A tryptophan in a loop marks one side of the site studied here, on an acetyltransferase from Bacteroidota (the sequence may be just one domain of the protein). The binder was a nanobody, and residues are numbered sequentially along each chain, not by an antibody scheme. All structures came from models, and their effects on binding were predicted, not measured.

Target sequence: MKCGANTLITDSDWHLEDARTGKPQPIVIEDNVWLGVNVTVLKGVRIGANSVIGAHSLVVKDIPANVIAAGNPCKVIKAL

Starting nanobody: QVQLVESGGGLVQAGGSLRLSCAASGIIDSIFEEGWYRQAPGKERELVAGIVIGNGNRYYADSVKGRFTISRDNAKNTVYLQMNSLKPEDTAVYYCAAVAYDGRPRMYWGQGTQVTVSS

This is the structural model for those sequences.
């Protein structure tokens, strides 16, 4: 997996050892996901395997596997 | 693959305008995103603006919002960056970039075009 020179927002940035997420909803990024530059992924989101997320996307809901998705909010553009 | 050729750079006075162009050729049907990056001396390359092919969504770095506009001519496979109200801090080499998917995502870059904004 290769991320762009990016801001991958993971649960480790505001980890549950702090009070920020007392009941964490982890981010799950499945295998072979590609994230563009400056992607933001909210807590509780799963990004399905092989999917490609465009730059500056805000991922607020689960993204299925094997798609290209982009935008703010991030939406599926096409199947792979 | 994909070849990208930038044009339109040059020297301009502060407050002026330039329009950059980036023509794409090769196996271009797989491109889903195009954009512009810039790199000033001694700094890292940064994203300036981008456009998603398919839904037309556009995005800009905060430092250029309201001054720069990205657009695309789908018939010519050319992306443009209209740069208005230029400032000396906009001085950089500007690179066109494309992201394509053909079994895997790949990022392609142009050669770069110099923009110099004099005070």
């Amino acid at each position: 997996m290769k991320c762009g020179a990016n801001t991958l927002i993971t649960d480790s940035d505001w980890h549950l050892e702090d009070a920020r997420t007392g009941k964490p909803q982890p981010i799950v990024i499945e295998d072979n996901v590609w994230l563009g530059v400056n992607v933001t992924v909210l807590k509780g989101v799963r990004i399905g395997a092989n999917s490609v997320i465009g730059a500056h996307s805000l991922v607020v809901k689960d993204i299925p596997a094997n798609v290209i998705a982009a935008g703010n909010p991030c939406k599926v553009i096409k199947a792979l | 693959q994909v070849q990208l050729v930038e044009s339109g750079g040059g020297l301009v006075q502060a407050g002026g305008s330039l329009r950059l162009s980036c023509a794409a050729s090769g196996i271009i049907d797989s491109i889903f995103e195009e954009g512009w990056y810039r790199q000033a001396p001694g700094k890292e390359r940064e994203l300036v603006a981008g456009i998603v092919i398919g839904n037309g969504n556009r995005y800009y770095a905060d430092s250029v919002k309201g001054r720069f506009t990205i657009s695309r001519d789908n018939a010519k496979n050319t992306v443009y960056l209209q740069m208005n109200s230029l400032k000396p801090e906009d001085t950089a080499v500007y690179y066109c970039a494309a992201v394509a998917y053909d079994g895997r995502p790949r990022m392609y870059w142009g050669q770069g075009t110099q923009v110099t904004v004099s005070s």

In the starting model, the nanobody's CDR3 covered the target's Trp34 with Val99 and Pro105. The target's Val52 and Ile68 formed a hydrophobic patch under binder Phe32 and Tyr101, while the binder's own Val52 lay against target Ala70 and Ile77. Along the target loop from Gly54 to His56 sat binder Glu33, Leu47 and Tyr59. Each design was made from, and compared with, the best one so far, called the reference.

The first design carried isoleucine in place of binder Val52, leucine in place of Ile53 and lysine in place of Tyr59. Our calculations indicated that these changes strongly disfavored complex formation. In the reference, these CDR2 positions had respectively rested on target Ala70 and Ile77, grazed Ile77, and leaned on Ala55 and His56. The variant could not be placed reliably on the target, so its contacts were unknown and no single change could be blamed.

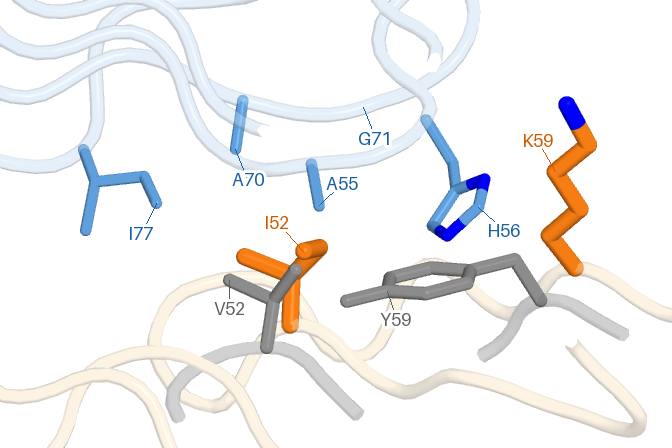
Lysine in place of binder Tyr59 and isoleucine in place of binder Val52, with old side chains gray, new ones orange, and target Ala55, His56, Ala70, Gly71 and Ile77 blue. The close-ups each come from a single predicted structure, whose polar contacts are dashed; some don't hold up in repeat predictions, and the text doesn't count them.

With histidine in place of Phe32 in CDR1, the predicted interaction suffered badly, and the model settled on no dependable arrangement. The phenyl ring had lain on target Val52 and Ile68. Histidine is also aromatic, but it is smaller and its nitrogens need hydrogen-bond partners, which these aliphatic side chains cannot supply. That mismatch probably accounted for the loss.

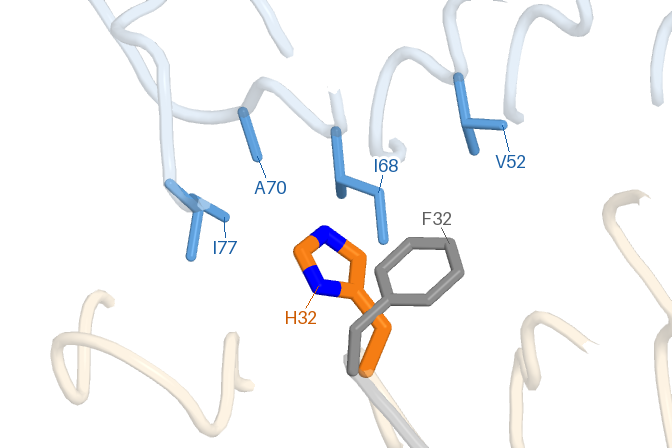
Histidine in place of binder Phe32, laid onto the earlier design's pose, near target Val52, Ile68, Ala70 and Ile77.

Following the introduction of glutamine in place of Tyr59 in CDR2, predicted binding was greatly enhanced. Where tyrosine had pressed against target Ala55 and His56, glutamine formed a hydrogen bond to the His56 backbone and contacted Asn72. The nanobody also shifted, so that its Phe32 reached target Gly54 and its framework Tyr37 both touched and hydrogen-bonded to His56. A slimmer, flexible amide apparently let it settle more favorably against this loop. This design became the reference.

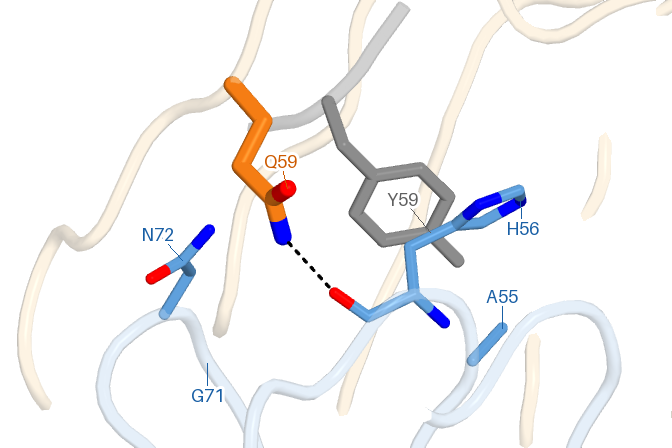
Glutamine in place of binder Tyr59, with target Ala55, His56, Gly71 and Asn72.

The next design combined threonine in place of Ile28, lysine in place of Arg58 and tyrosine in place of Gln59. The calculations weighed heavily against this complex. Binder positions 28 and 58 made no lasting contact with the target before or after. Tyrosine returned to target Ala55 and His56, and the backbone hydrogen bond disappeared, along with the contacts of binder Tyr37 with His56 and Phe32 with Gly54. Because this mirrored the preceding gain, position 59 was the likeliest cause.

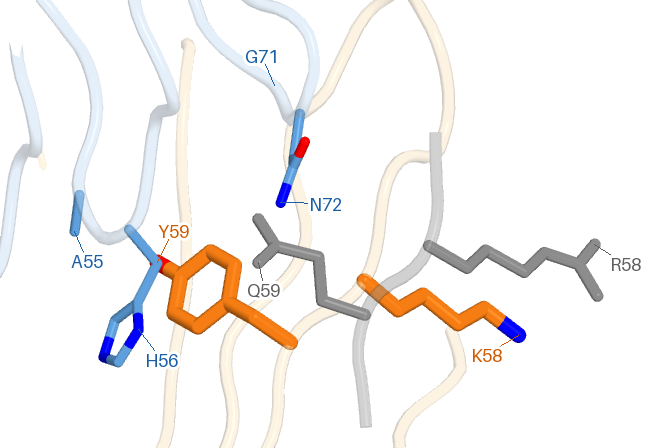
Tyrosine in place of binder Gln59 and lysine in place of Arg58, with target Ala55, His56, Gly71 and Asn72.

For the variant with tyrosine in place of Asp29 in CDR1, the modelled interaction deteriorated sharply, and no trustworthy binding mode emerged. The aspartate had only brushed target Lys78, too little contact to explain so large an effect. Its negative charge may have helped near that lysine, or it may have supported the shape of CDR1.

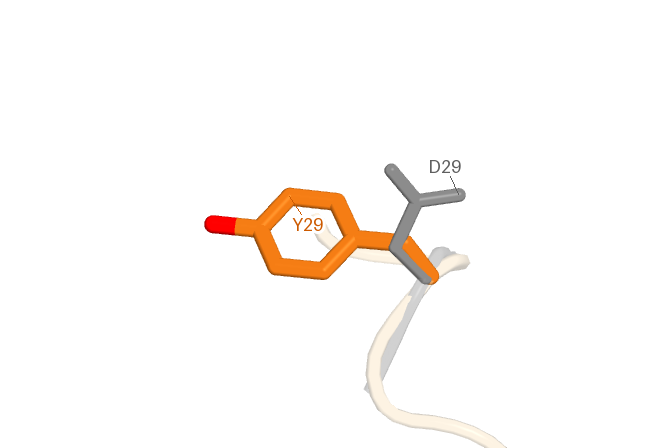
Tyrosine in place of binder Asp29, laid onto the earlier design's pose, with no target residue close enough to be drawn.

With leucine in place of Met107 in CDR3, computed binding was much reduced. Methionine had reached target Val37, whereas leucine kept no consistent hold on the target. Elsewhere, binder Phe32 lost its packing against target Gly54, Tyr37 against His56, and Gln59 against Asn72. Both side chains are hydrophobic, so the longer, unbranched shape of methionine seemed to be what mattered, perhaps by steadying the whole nanobody.

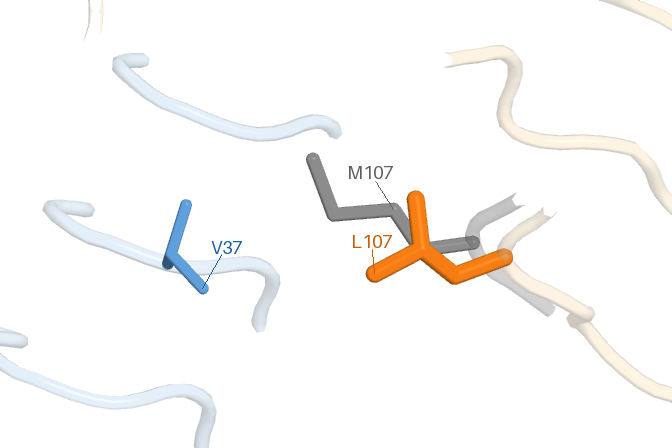
Leucine in place of binder Met107, beside target Val37.

Another design had leucine in place of Phe32, leucine in place of Asn55 and arginine in place of Asn57. Our calculations indicated that this set made complex formation far less favorable, and they gave no credible placement. In the reference, binder Phe32 had spanned target Val52, Gly54, Ile68, Ala70 and Ile77. In CDR2, Asn55 had skimmed target Ala70 and Ile77, and Asn57 had hydrogen-bonded to the backbone of target Asn72. Losing the ring or losing that bond could each have been costly, but this design could not separate them.

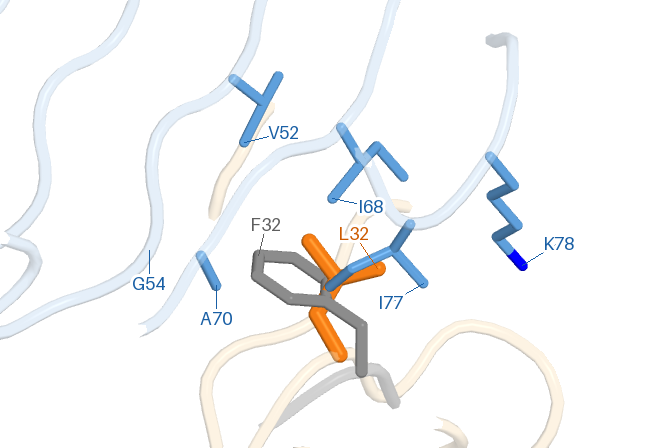
Leucine in place of binder Phe32, laid onto the earlier design's pose, with target Val52, Gly54, Ile68, Ala70, Ile77 and Lys78.

When glutamine stood in place of Glu33 in CDR1, the predicted interaction benefited. Both residues lay against target Gly54 and Ala55 and hydrogen-bonded to the Ala55 backbone, so the contacts did not explain the gain. Plausibly, a neutral amide was cheaper to bury than a carboxylate on a stretch offering no opposite charge. This design became the reference, with Gln33 joining Gln59.

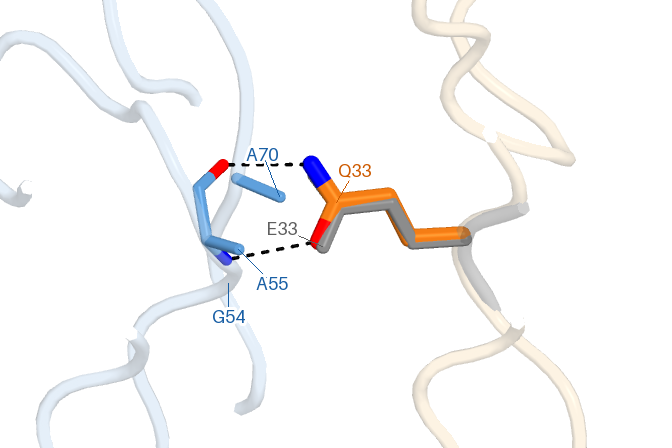
Glutamine in place of binder Glu33, with target Gly54, Ala55 and Ala70.

Following glutamate in place of Gln33, aspartate in place of Asn57 and tyrosine in place of Gln59, expected binding fell steeply. Position 33 kept its contacts. Asparagine 57 had touched target Gly71 and bonded to the Asn72 backbone, but aspartate hardly reached Gly71. Tyrosine again gave up the hydrogen bond to the backbone of target His56, while binder Tyr37 lost its own bond to His56 and Phe32 drew away from target Gly54 and Ile77. Since the design undid both earlier gains, it said little about aspartate itself.

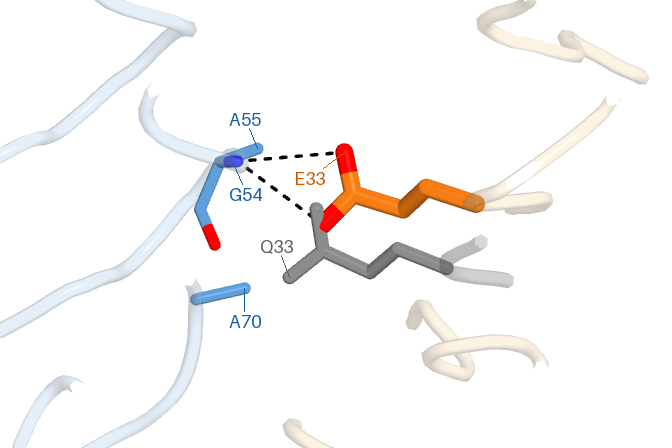
Glutamate in place of binder Gln33, with target Gly54, Ala55 and Ala70.

The calculations indicated that isoleucine in place of Pro105 in CDR3 strongly disfavored the complex, and its geometry was left uncertain. Proline had nestled against target Trp34 and Val52. Its ring suits the flat face of a tryptophan and also restrains the backbone, and isoleucine would have offered hydrophobicity without either property.

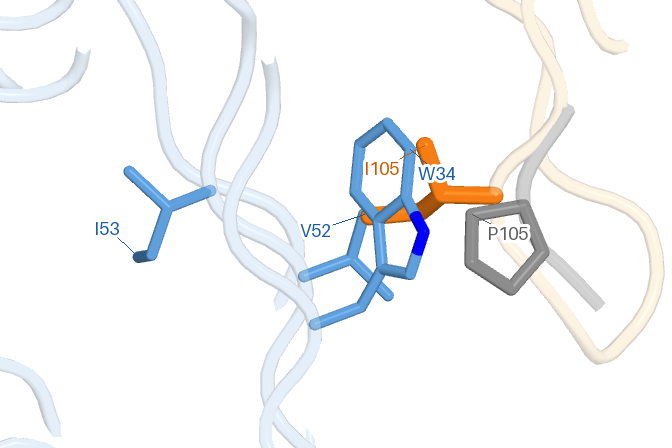
Isoleucine in place of binder Pro105, laid onto the earlier design's pose, near target Trp34, Val52 and Ile53.

The modelled interaction of the variant with valine in place of Pro105 suffered severely. No reliable arrangement replaced proline's contacts with target Trp34 and Val52. Valine is close to proline in size, which suggested that excess bulk was not the whole problem.

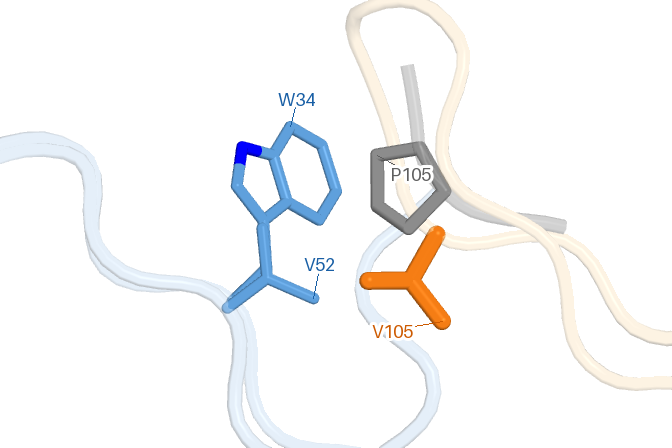
Valine in place of binder Pro105, with target Trp34 and Val52.

With leucine in place of Pro105, predicted binding was greatly reduced, again without a convincing position on the target. Unlike isoleucine and valine, leucine does not branch next to the backbone, so that branching could not be the common cause. The shared loss of the proline ring beside target Trp34 was the simpler reading.

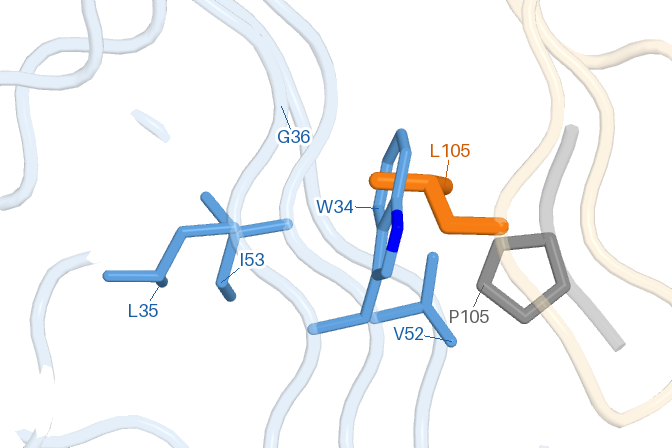
Leucine in place of binder Pro105, laid onto the earlier design's pose, near target Trp34, Leu35, Gly36, Val52 and Ile53.

Our calculations indicated that phenylalanine in place of Tyr101 in CDR3 disfavored complex formation. Either ring rested on target Val52, Ile68 and Leu80, and the only chemical difference was the missing hydroxyl. The contacts offered no explanation for the decline.

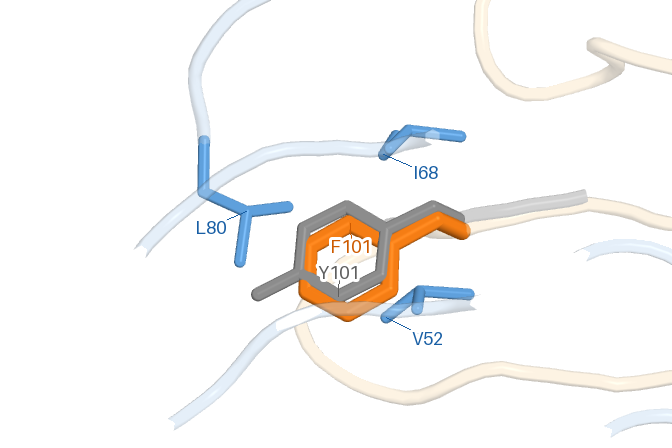
Phenylalanine in place of binder Tyr101, with target Val52, Ile68 and Leu80.

A further design brought together threonine in place of Ile28, aspartate in place of Asn57 and valine in place of Tyr101. Its predicted interaction with the target benefited. Binder position 28 stayed out of steady contact. Aspartate traded asparagine's contacts with target Gly71 and Asn72 for a salt bridge to Lys75, while valine kept target Val52 and Ile68 but no longer reached Leu80. Binder Phe32 also let go of target Ile77, and Gln59 of Asn72.

The salt bridge was an attractive explanation, though none of these changes was tested alone. Aspartate had made no such bridge in the earlier design with Glu33 and Tyr59, so its value may have depended on how the nanobody sat. This design became the reference, and all three changes were carried forward.

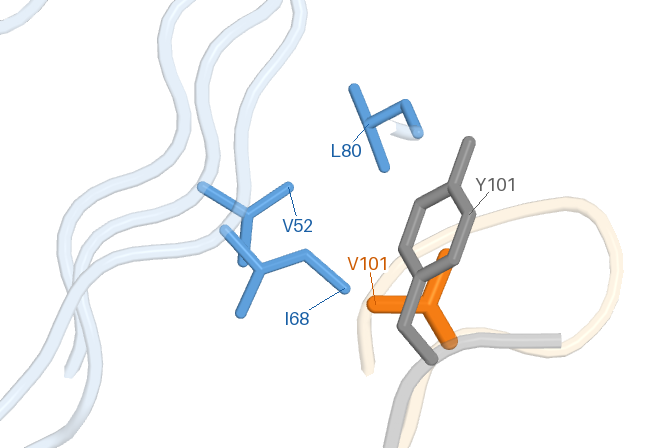
Valine in place of binder Tyr101, with target Val52, Ile68 and Leu80.

Following the introduction of phenylalanine in place of Pro105, computed binding dropped substantially. The new ring retained target Trp34 and Val52 and added Gly36, but binder Val99 lost its contact with Trp34. Touching more of the target did not compensate, possibly because the larger, less constrained residue disturbed the fit of CDR3 around the tryptophan.

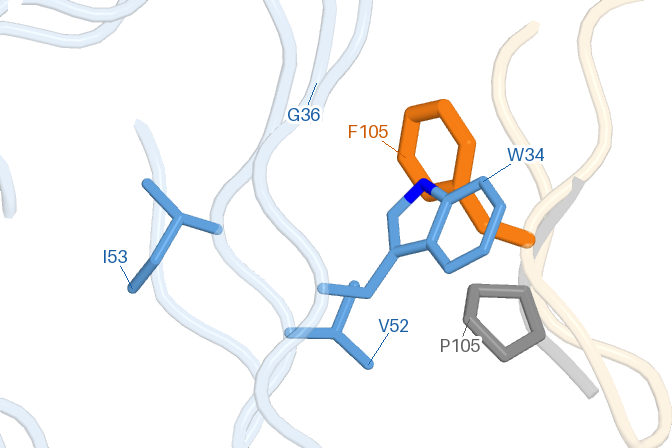
Phenylalanine in place of binder Pro105, with target Trp34, Gly36, Val52 and Ile53.

The calculations indicated that leucine in place of Phe32, this time alone, strongly disfavored complex formation. Phenylalanine had covered target Val52, Gly54, Ile68 and Ala70, whereas leucine met only Ile68. Taken with the histidine result, this suggested that the patch needed a side chain both broad and nonpolar.

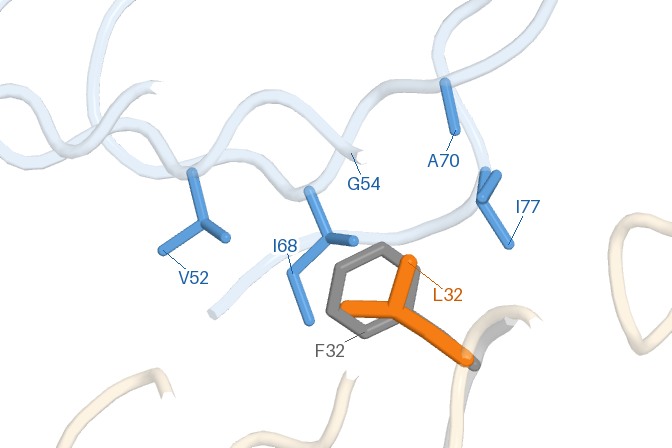
Leucine in place of binder Phe32, with target Val52, Gly54, Ile68, Ala70 and Ile77.

The best design overall therefore differed from the start by Thr28, Gln33, Asp57, Gln59 and Val101. It was predicted to bind far better than the starting nanobody, with a confidently modelled interface.

Final nanobody: QVQLVESGGGLVQAGGSLRLSCAASGITDSIFQEGWYRQAPGKERELVAGIVIGNGDRQYADSVKGRFTISRDNAKNTVYLQMNSLKPEDTAVYYCAAVAVDGRPRMYWGQGTQVTVSS

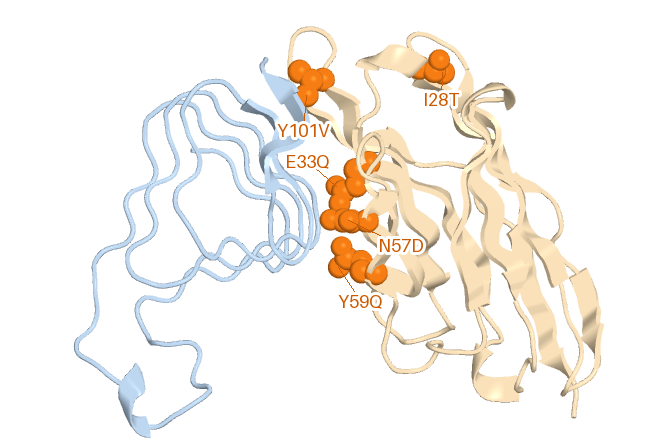
The whole final complex, with the target pale blue, the binder pale orange and the side chains that differ from the start as orange spheres.

On the hydrophobic part of this target, the predictions favored close matches of shape: binder Phe32 across target Val52, Gly54, Ile68 and Ala70, binder Pro105 alongside Val99 at target Trp34, and binder Met107 reaching target Val37. Binder Val52 on target Ala70 and Ile77, and Leu47 on His56, completed the packing, though neither was varied alone. Position 101 accommodated a small valine on target Val52 and Ile68, at least in combination with other changes.

Along the target's Gly54 to His56 loop, they favored neutral amides that bond to the backbone, namely binder Gln33 and Gln59, with binder Tyr37 engaging His56. An aspartate at binder position 57, facing target Lys75, belonged to the best design but was not shown to help by itself. The predictions argued against tyrosine at binder positions 29 and 59, glutamate at 33, phenylalanine at 101, and smaller or more polar substitutes for Phe32. They also argued against treating hydrophobic side chains as interchangeable, since every replacement tried for Pro105 or Met107 was predicted to cost heavily.